Reshaping a nanobody against an insect eIF3 subunit

The target, from the insect protein annotated as eukaryotic translation initiation factor 3 subunit C N-terminal domain-containing protein, is: MAFSDEEEDTKRIVRSAKEKRYEELMNLIRNIRNYKKIKDMSSMLTSFEDLMRAYTKALPVISKEENGQTPRFYVRCLVEMDDFITEVWEFREGR

The starting binder, a nanobody of 113 residues, is: QVQLVESGGGLVQPGRSLRLSCAASGYGYINFPSAWYRQAPGKQRELVASIRFLGGTDYADSVKGRFTISRDNGKNTVYLQMNSLKPEDTAVYYCNVFDSDYWGQGTQVTVSS

Predicted starting complex, target first:
């Protein structure tokens, strides 16, 4: 993580708020990945609802830090969920 | 907490169309991978159509080309457009999110003369 702010107190305050919001998102993603390991689909669903709420709260920070783009770690989580559910719903053999 | 309500079923003649809706209550539910299942009397529930976060879809062979799953993120709703309906499509239709334990009451589709 790059630290480019000028004042130590200001840098610490800005970095802490940013770090807190991103840490919340990463913790939720970690929970989703843990539920995926045990195939607890309902808990994955409710944890993702929490992730979406946390993402919305963090949107001002994310928009600023990511130049209005979706962060790679969030996109990766969506792809992981899509890939996982595709395997769960795959019922066609012999294609 | 996810609550699901299916609607749009009914009695129709073979060859006609119906559009099913699945309304969700909860926080941004529509972005989740969703699916339609159906269960005919005396049969096991079967997966009919699915849609993923990124928009990919898949269908059971028996409905491919006739049924289309879609969603409207603004309305928190998933749809199943059913064209060229056949008597074999008679069933209770259920929507599901992410193969979870959450199920609605379903909506009855009956295709008969």

The site is helical, with hydrophobic target residues such as L45, F48, I85 and W89 alongside the acidic D82. The nanobody meets it with its three binding loops, CDR1, CDR2 and CDR3, and some of its framework. Residues are numbered sequentially along each chain, with no antibody scheme. All structures and binding effects here are computed, and only experiments could confirm them. Every substitution is in the binder, and each candidate is compared with the baseline, the best design so far.

In the starting design, F32 in CDR1 rests against target L45, F48 and E49. F53 in CDR2 touches target F48, L78 and D82, with a backbone hydrogen bond to D82. Is there any benefit from F32L with F53L? None: predicted binding is weaker, and the complex has no reliable pose. Two smaller side chains may leave target F48 poorly covered, though the pair cannot show which matters.

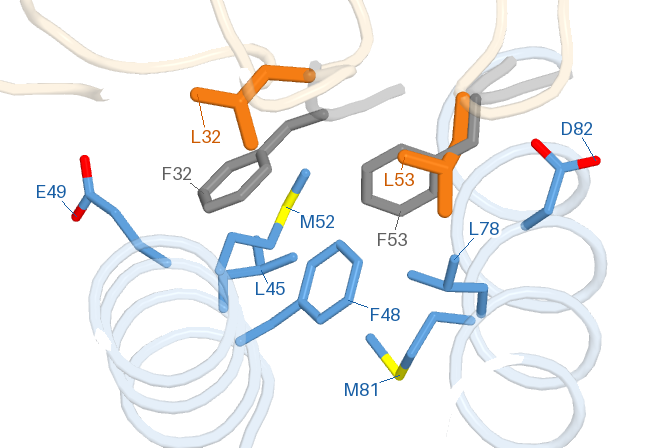
F32L and F53L near target L45, F48, L78 and D82, with old side chains gray, new ones orange and target residues blue. Only one of the repeated predictions is pictured each time, with dashes for its possible hydrogen bonds; only those that persist from model to model count as bonds in the text.

P33 in CDR1 lies against target I85 and W89, and F98 in CDR3 against target M41, M44, M81 and I85. Might a candidate with P33R and F98L bind more poorly? Yes, much poorer binding is expected, with no dependable placement. Putting a charge beside hydrophobic residues and shrinking a well-surrounded ring are both plausible costs.

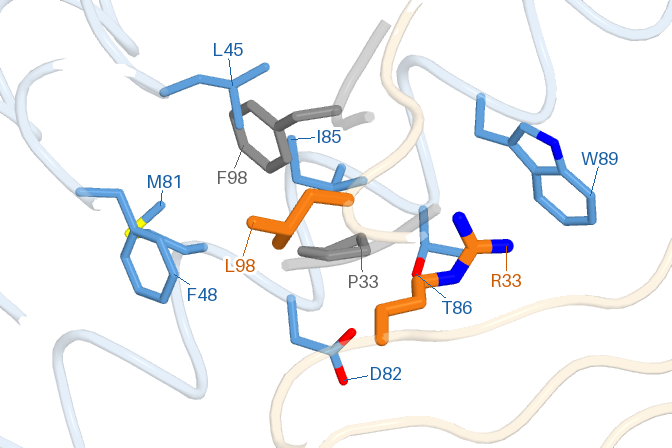
P33R and F98L near target M81, I85 and W89.

Which way does affinity move with F53L alone, at the ring that spans target F48, L78 and D82? Downward, in the prediction, and the pose is uncertain. This substitution is enough to do harm by itself, perhaps because leucine cannot match the ring's broad contact surface.

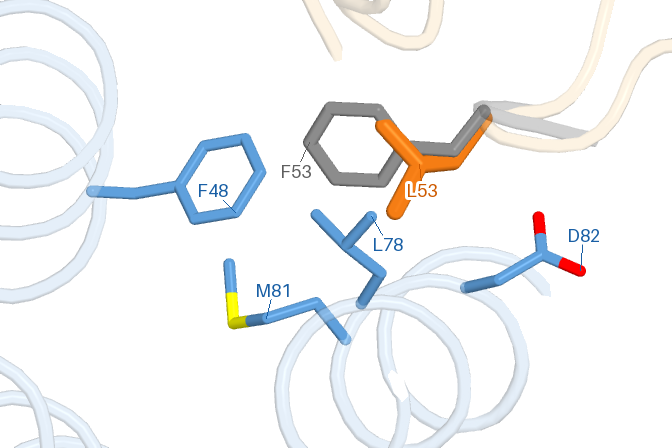
F53L beside target F48, L78, M81 and D82.

Y27 in CDR1 leans on target E49, while I51 in CDR2 only grazes target W89. Is Y27F with I51L beneficial, detrimental or neutral? Strongly detrimental to predicted binding, with no trustworthy pose. Losing a hydroxyl and moving a side-chain branch are small changes, and the contacts do not explain so large a drop.

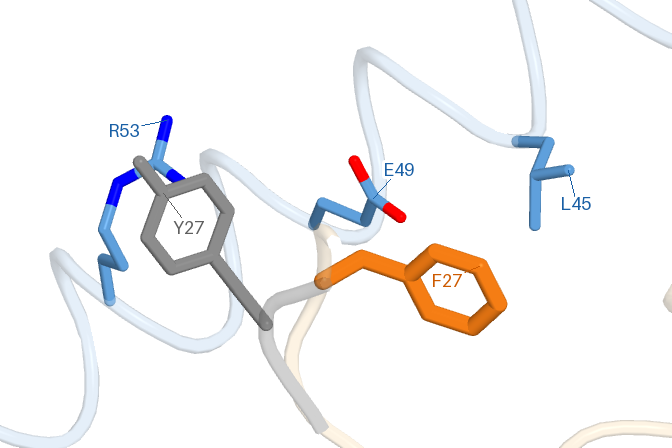
Y27F, overlaid on the baseline pose, near target L45, E49 and R53.

A35 in CDR1 touches target W89, and D99 in CDR3 touches target V88 and W89. Could A35G with D99T be a favorable change? No, it is computed to be unfavorable, and the binder finds no clear position. Glycine removes a methyl group from beside the tryptophan and threonine removes a charge, so either could be responsible.

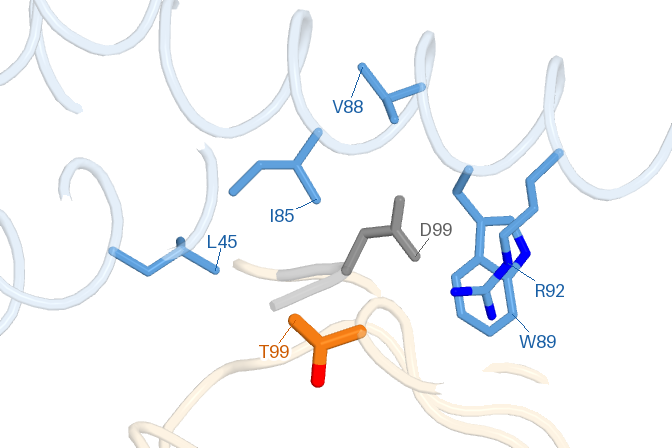
D99T near target V88, W89 and R92.

What's the verdict on D99M, which puts a hydrophobic chain where aspartate meets target V88 and W89? Weaker predicted binding, again without a credible pose. Methionine might seem to suit those neighbors, but the position may prefer an acid, or the loop may need one to hold its shape.

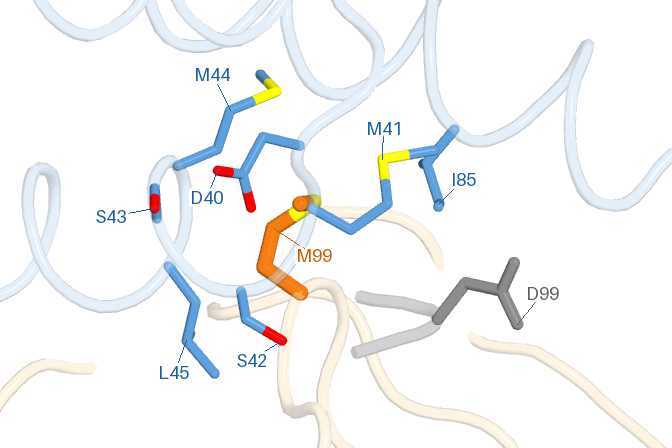
D99M, overlaid on the baseline pose, near target M41, S42, L45 and I85.

The next candidate changes that same D99 along with Y102, a CDR3 residue lying on target L45 and T46. Does D99N with Y102L bring any benefit? No, the pair is a predicted liability, and its placement is unresolved. Asparagine keeps aspartate's shape without its charge, which fits a preference for an acid, but the lost tyrosine ring could matter just as much.

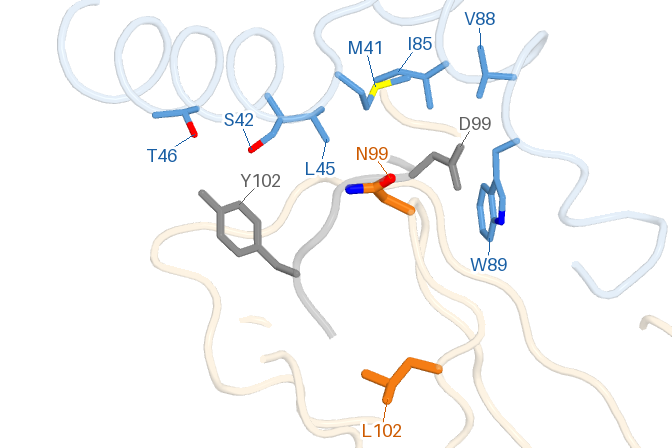
D99N and Y102L near target L45, T46, V88 and W89.

Should we expect poorer binding from F53V, another replacement for the ring against target F48, L78 and D82? Yes, far poorer binding is predicted, and no convincing pose emerges. Valine is smaller than leucine and fares worse, suggesting that this position needs bulk and reach as well as hydrophobicity.

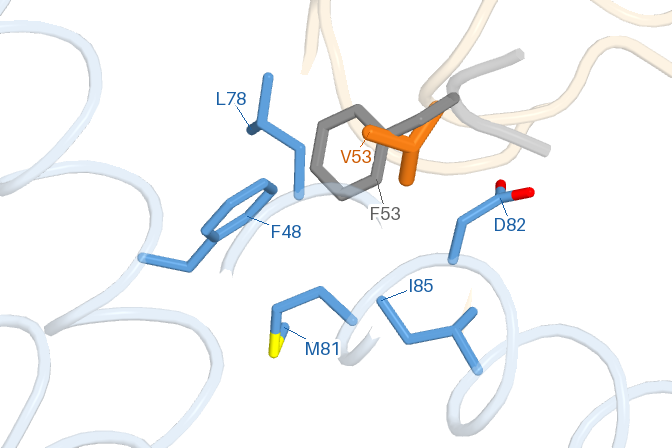
F53V beside target F48, L78, D82 and I85.

Y59 in CDR2 only brushes target F91. Where does Y59N take the affinity? Steeply downward, by the computed estimate, leaving the pose in doubt. So faint a contact does not account for this. The tyrosine may instead support the nanobody's own structure.

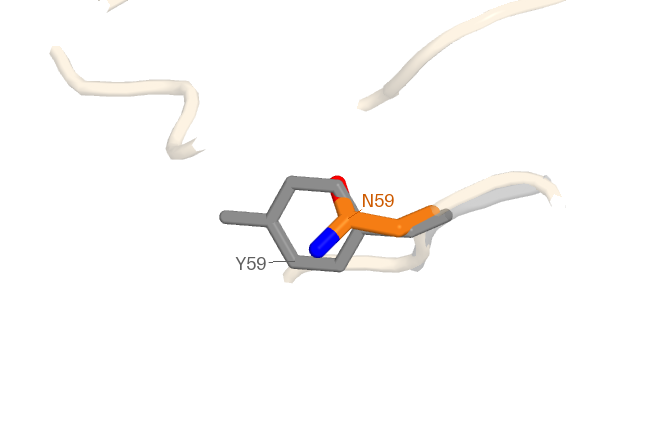
Y59N, overlaid on the baseline pose, with no target residue close enough to draw.

Y59H changes the same peripheral tyrosine, and F98L changes the ring among target M41, M44, M81 and I85. Which label fits the pair? Detrimental, with a large predicted loss and no settled pose. Both candidates containing F98L fare badly, but each carries another substitution, so the leucine's own effect is unknown.

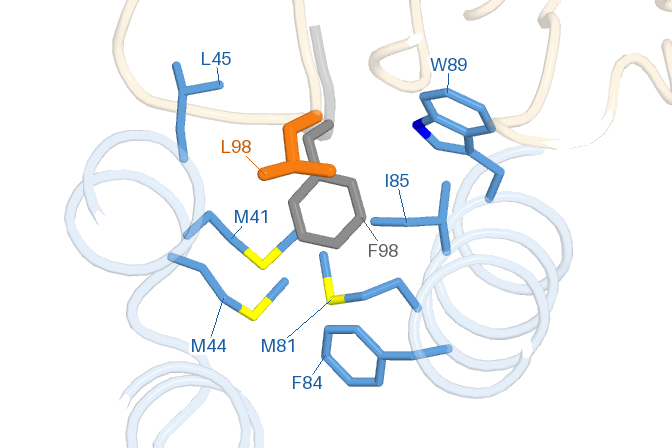
F98L among target M41, M44, M81 and I85.

Y27 contacts target E49, and N96 in CDR3 just reaches target W89. Would Y27W with N96M favor binding? No, the prediction is unfavorable, and the arrangement of the complex is uncertain. Both side chains grow and might crowd their surroundings, but the contacts offer no firm explanation.

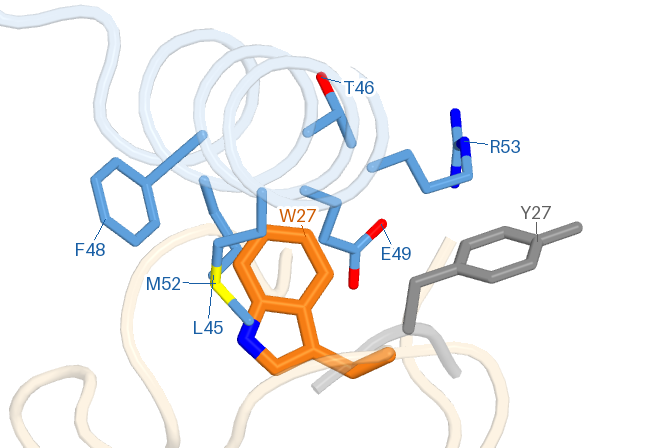
Y27W, overlaid on the baseline pose, near target L45, E49 and R53.

Back in CDR1, F32 covers target L45, F48 and E49, and P33 meets target I85 and W89. What's the binding verdict on F32L with P33F? Favorable: stronger binding is predicted, and this candidate becomes the baseline, carrying both substitutions forward.

The pose shifts. L32 now sits against target F48 and I85, and F33 against target T86 and W89. Binder Y29 picks up target L45, and binder R52 forms salt bridges with target D82 and D83. Meanwhile binder A35 and S50 lose target W89, and binder V97 loses target L45. A ring at position 33 plausibly offers the tryptophan more surface than proline does, and the shift pairs opposite charges. Neither substitution is tested alone, so the credit belongs to the pair.

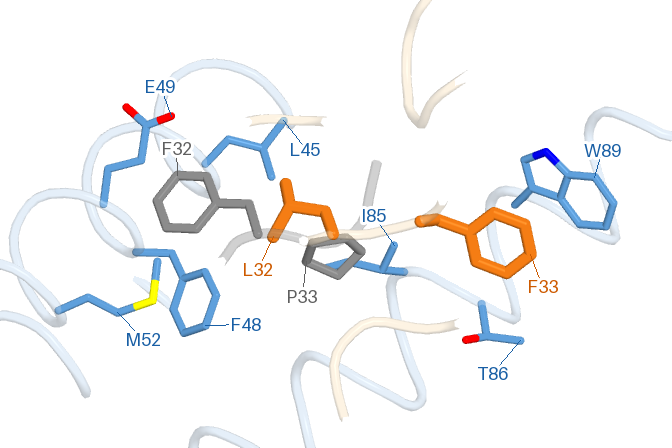
F32L and P33F near target F48, I85, T86 and W89.

In this baseline, L54 in CDR2 nestles against target L78, V79 and D82, and its backbone hydrogen-bonds to D82. Is anything gained from L54E? No, it is a severe predicted liability, with no reliable pose. Glutamate probably suits neither the hydrophobic pair nor the like-charged aspartate.

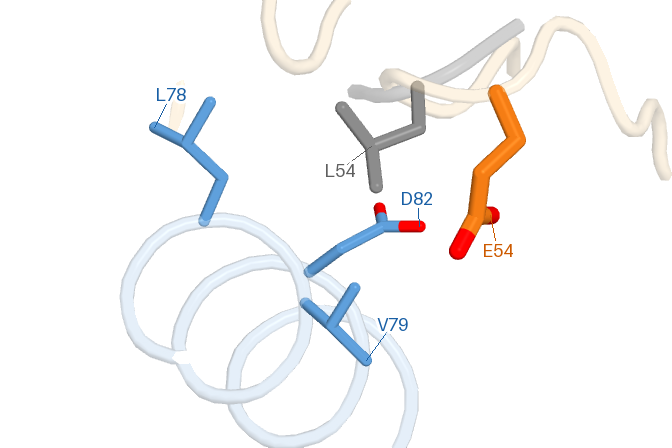
L54E beside target L78, V79 and D82.

Might L54P, at the same spot on target L78, V79 and D82, weaken binding? Yes, much weaker binding is expected, and the binder cannot be placed with confidence. Proline has no backbone NH to donate to target D82, and it may also bend the loop away from the helix.

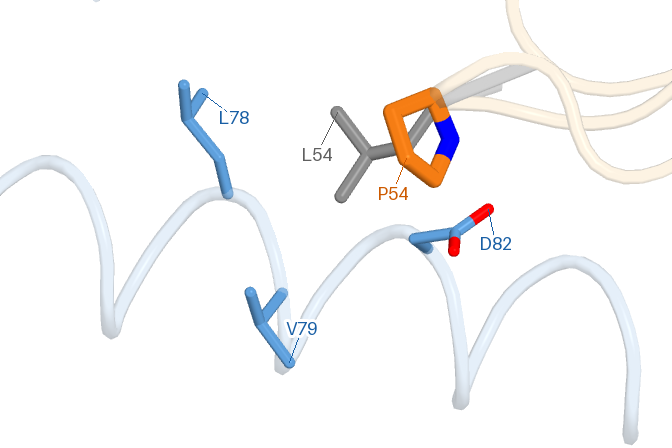
L54P, overlaid on the baseline pose, beside target L78, V79 and D82.

F33 rests on target T86 and W89, while N96 now has no lasting contact with the target. Which direction does affinity move with F33H and N96S? It stays about where it is in the prediction, and the baseline is kept. H33 holds the same partners, S96 grazes target W89, and binder A35 and F98 also gain contact with that tryptophan. A flat ring may be what position 33 needs, though the accompanying serine leaves some doubt.

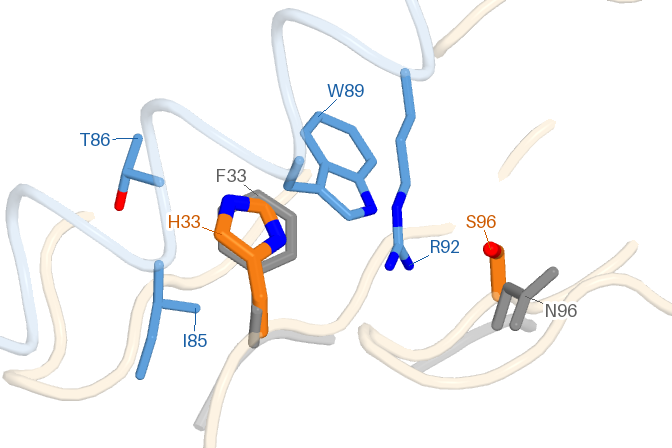
F33H and N96S near target T86, W89 and R92.

Y29 in CDR1 touches target L45, and L54 holds its place on target L78, V79 and D82. Is Y29I with L54F helpful, harmful or neutral? Very harmful to predicted binding, and no dependable pose remains. Phenylalanine may be too bulky for the leucine's place, or isoleucine may fail to replace the tyrosine's contact. The pair does not separate these possibilities.

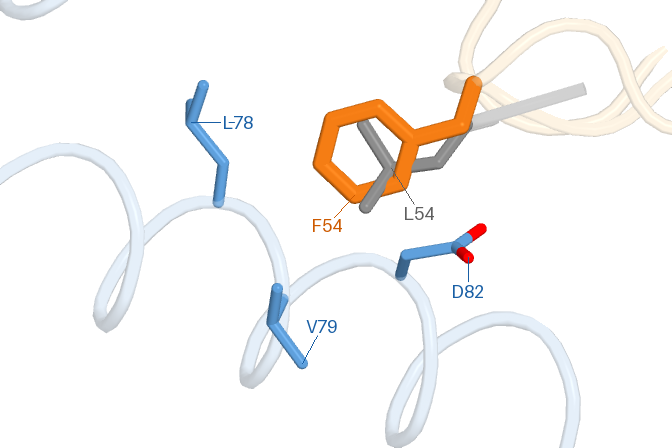
L54F beside target L78, V79 and D82.

S100 in CDR3 makes a backbone hydrogen bond to target R92. Could S100D be a favorable change? It is computed to be neutral, and it is not kept. D100 has no persistent target contact, while binder A35 regains target W89. An acid near an arginine does not guarantee a salt bridge, and the lost hydrogen bond appears to be dispensable or offset.

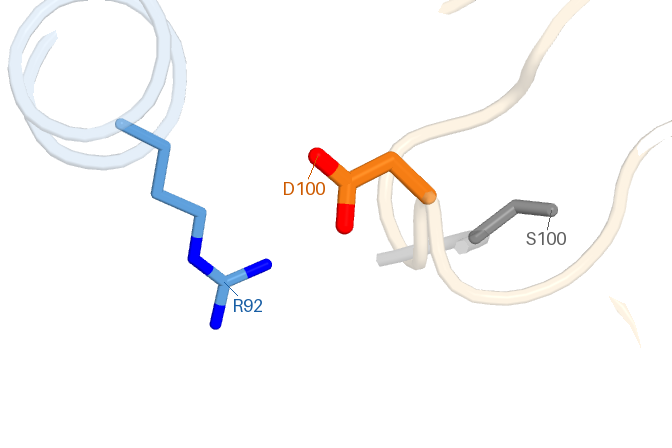
S100D near target R92.

D99 now makes only glancing contact with target L45 and R92. What's the verdict on D99E? No real change in predicted binding, so aspartate stays. E99 lightly touches target M41 and R92, and its extra length secures nothing firm. Tolerance of glutamate fits a preference for an acid here, although the uncharged replacements were tried on the earlier baseline.

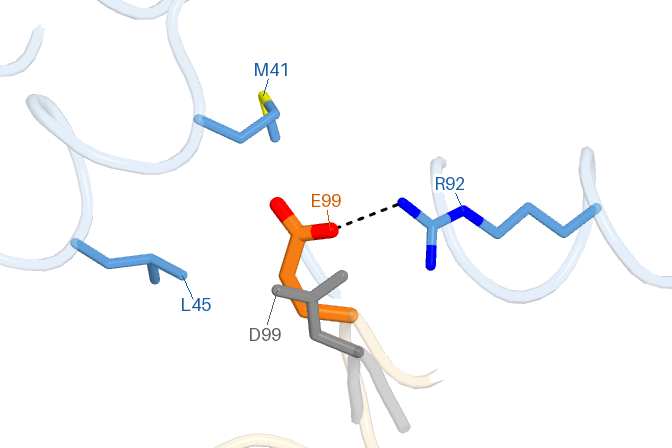
D99E near target M41, L45 and R92.

N31 in CDR1 has no consistent partner on the target. Is there any binding benefit from N31R? Yes, a predicted benefit, and the candidate becomes the baseline. R31 lies against target M52. The contact is packing, with no salt bridge from R31, so the likely gain comes from arginine's long chain reaching a surface that asparagine leaves unused.

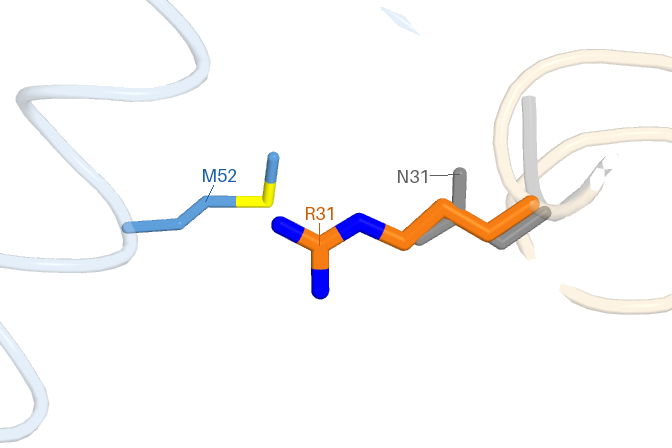
N31R beside target M52.

The best design overall therefore carries N31R, F32L and P33F. It is predicted to bind far better than the starting nanobody, though its modelled interface is only moderately certain.

Its sequence is: QVQLVESGGGLVQPGRSLRLSCAASGYGYIRLFSAWYRQAPGKQRELVASIRFLGGTDYADSVKGRFTISRDNGKNTVYLQMNSLKPEDTAVYYCNVFDSDYWGQGTQVTVSS

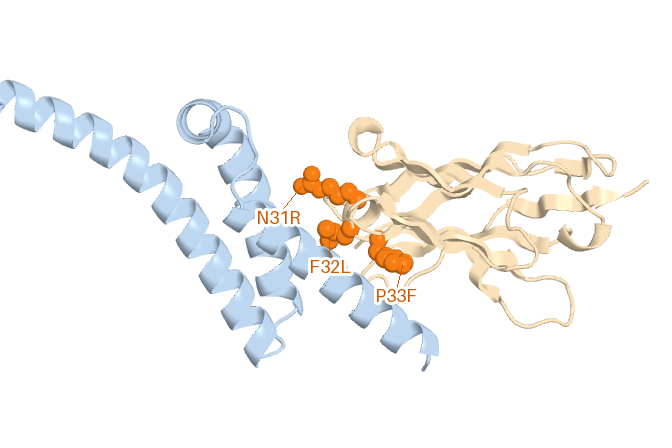
The final complex, with the target pale blue, the binder pale orange and the side chains that differ from the start as orange spheres.

The predictions favor a binder that covers this target's hydrophobic helical surface with well-fitted side chains. In CDR1, that means a long side chain at 31 reaching target M52, and leucine at 32 on target F48 and I85, paired with a ring at 33 on target T86 and W89. In CDR2, they favor keeping F53 across target F48, M52, L78 and D82, and L54 on target L78 and V79, with both backbones hydrogen-bonded to target D82. In CDR3, F98 covers target M41, L45, I85 and V88.

Polar contacts complete the modelled interface. Binder R52 forms salt bridges with target D82 and D83 and hydrogen-bonds to target T86. Binder D99 pairs with target R92, and framework Y37 touches target W89 and hydrogen-bonds to target E93. The predictions argue against smaller aliphatic residues at binder position 53, an acid or proline at 54, and methionine at 99. They also favor leaving binder Y59 alone, even though it hardly meets the target.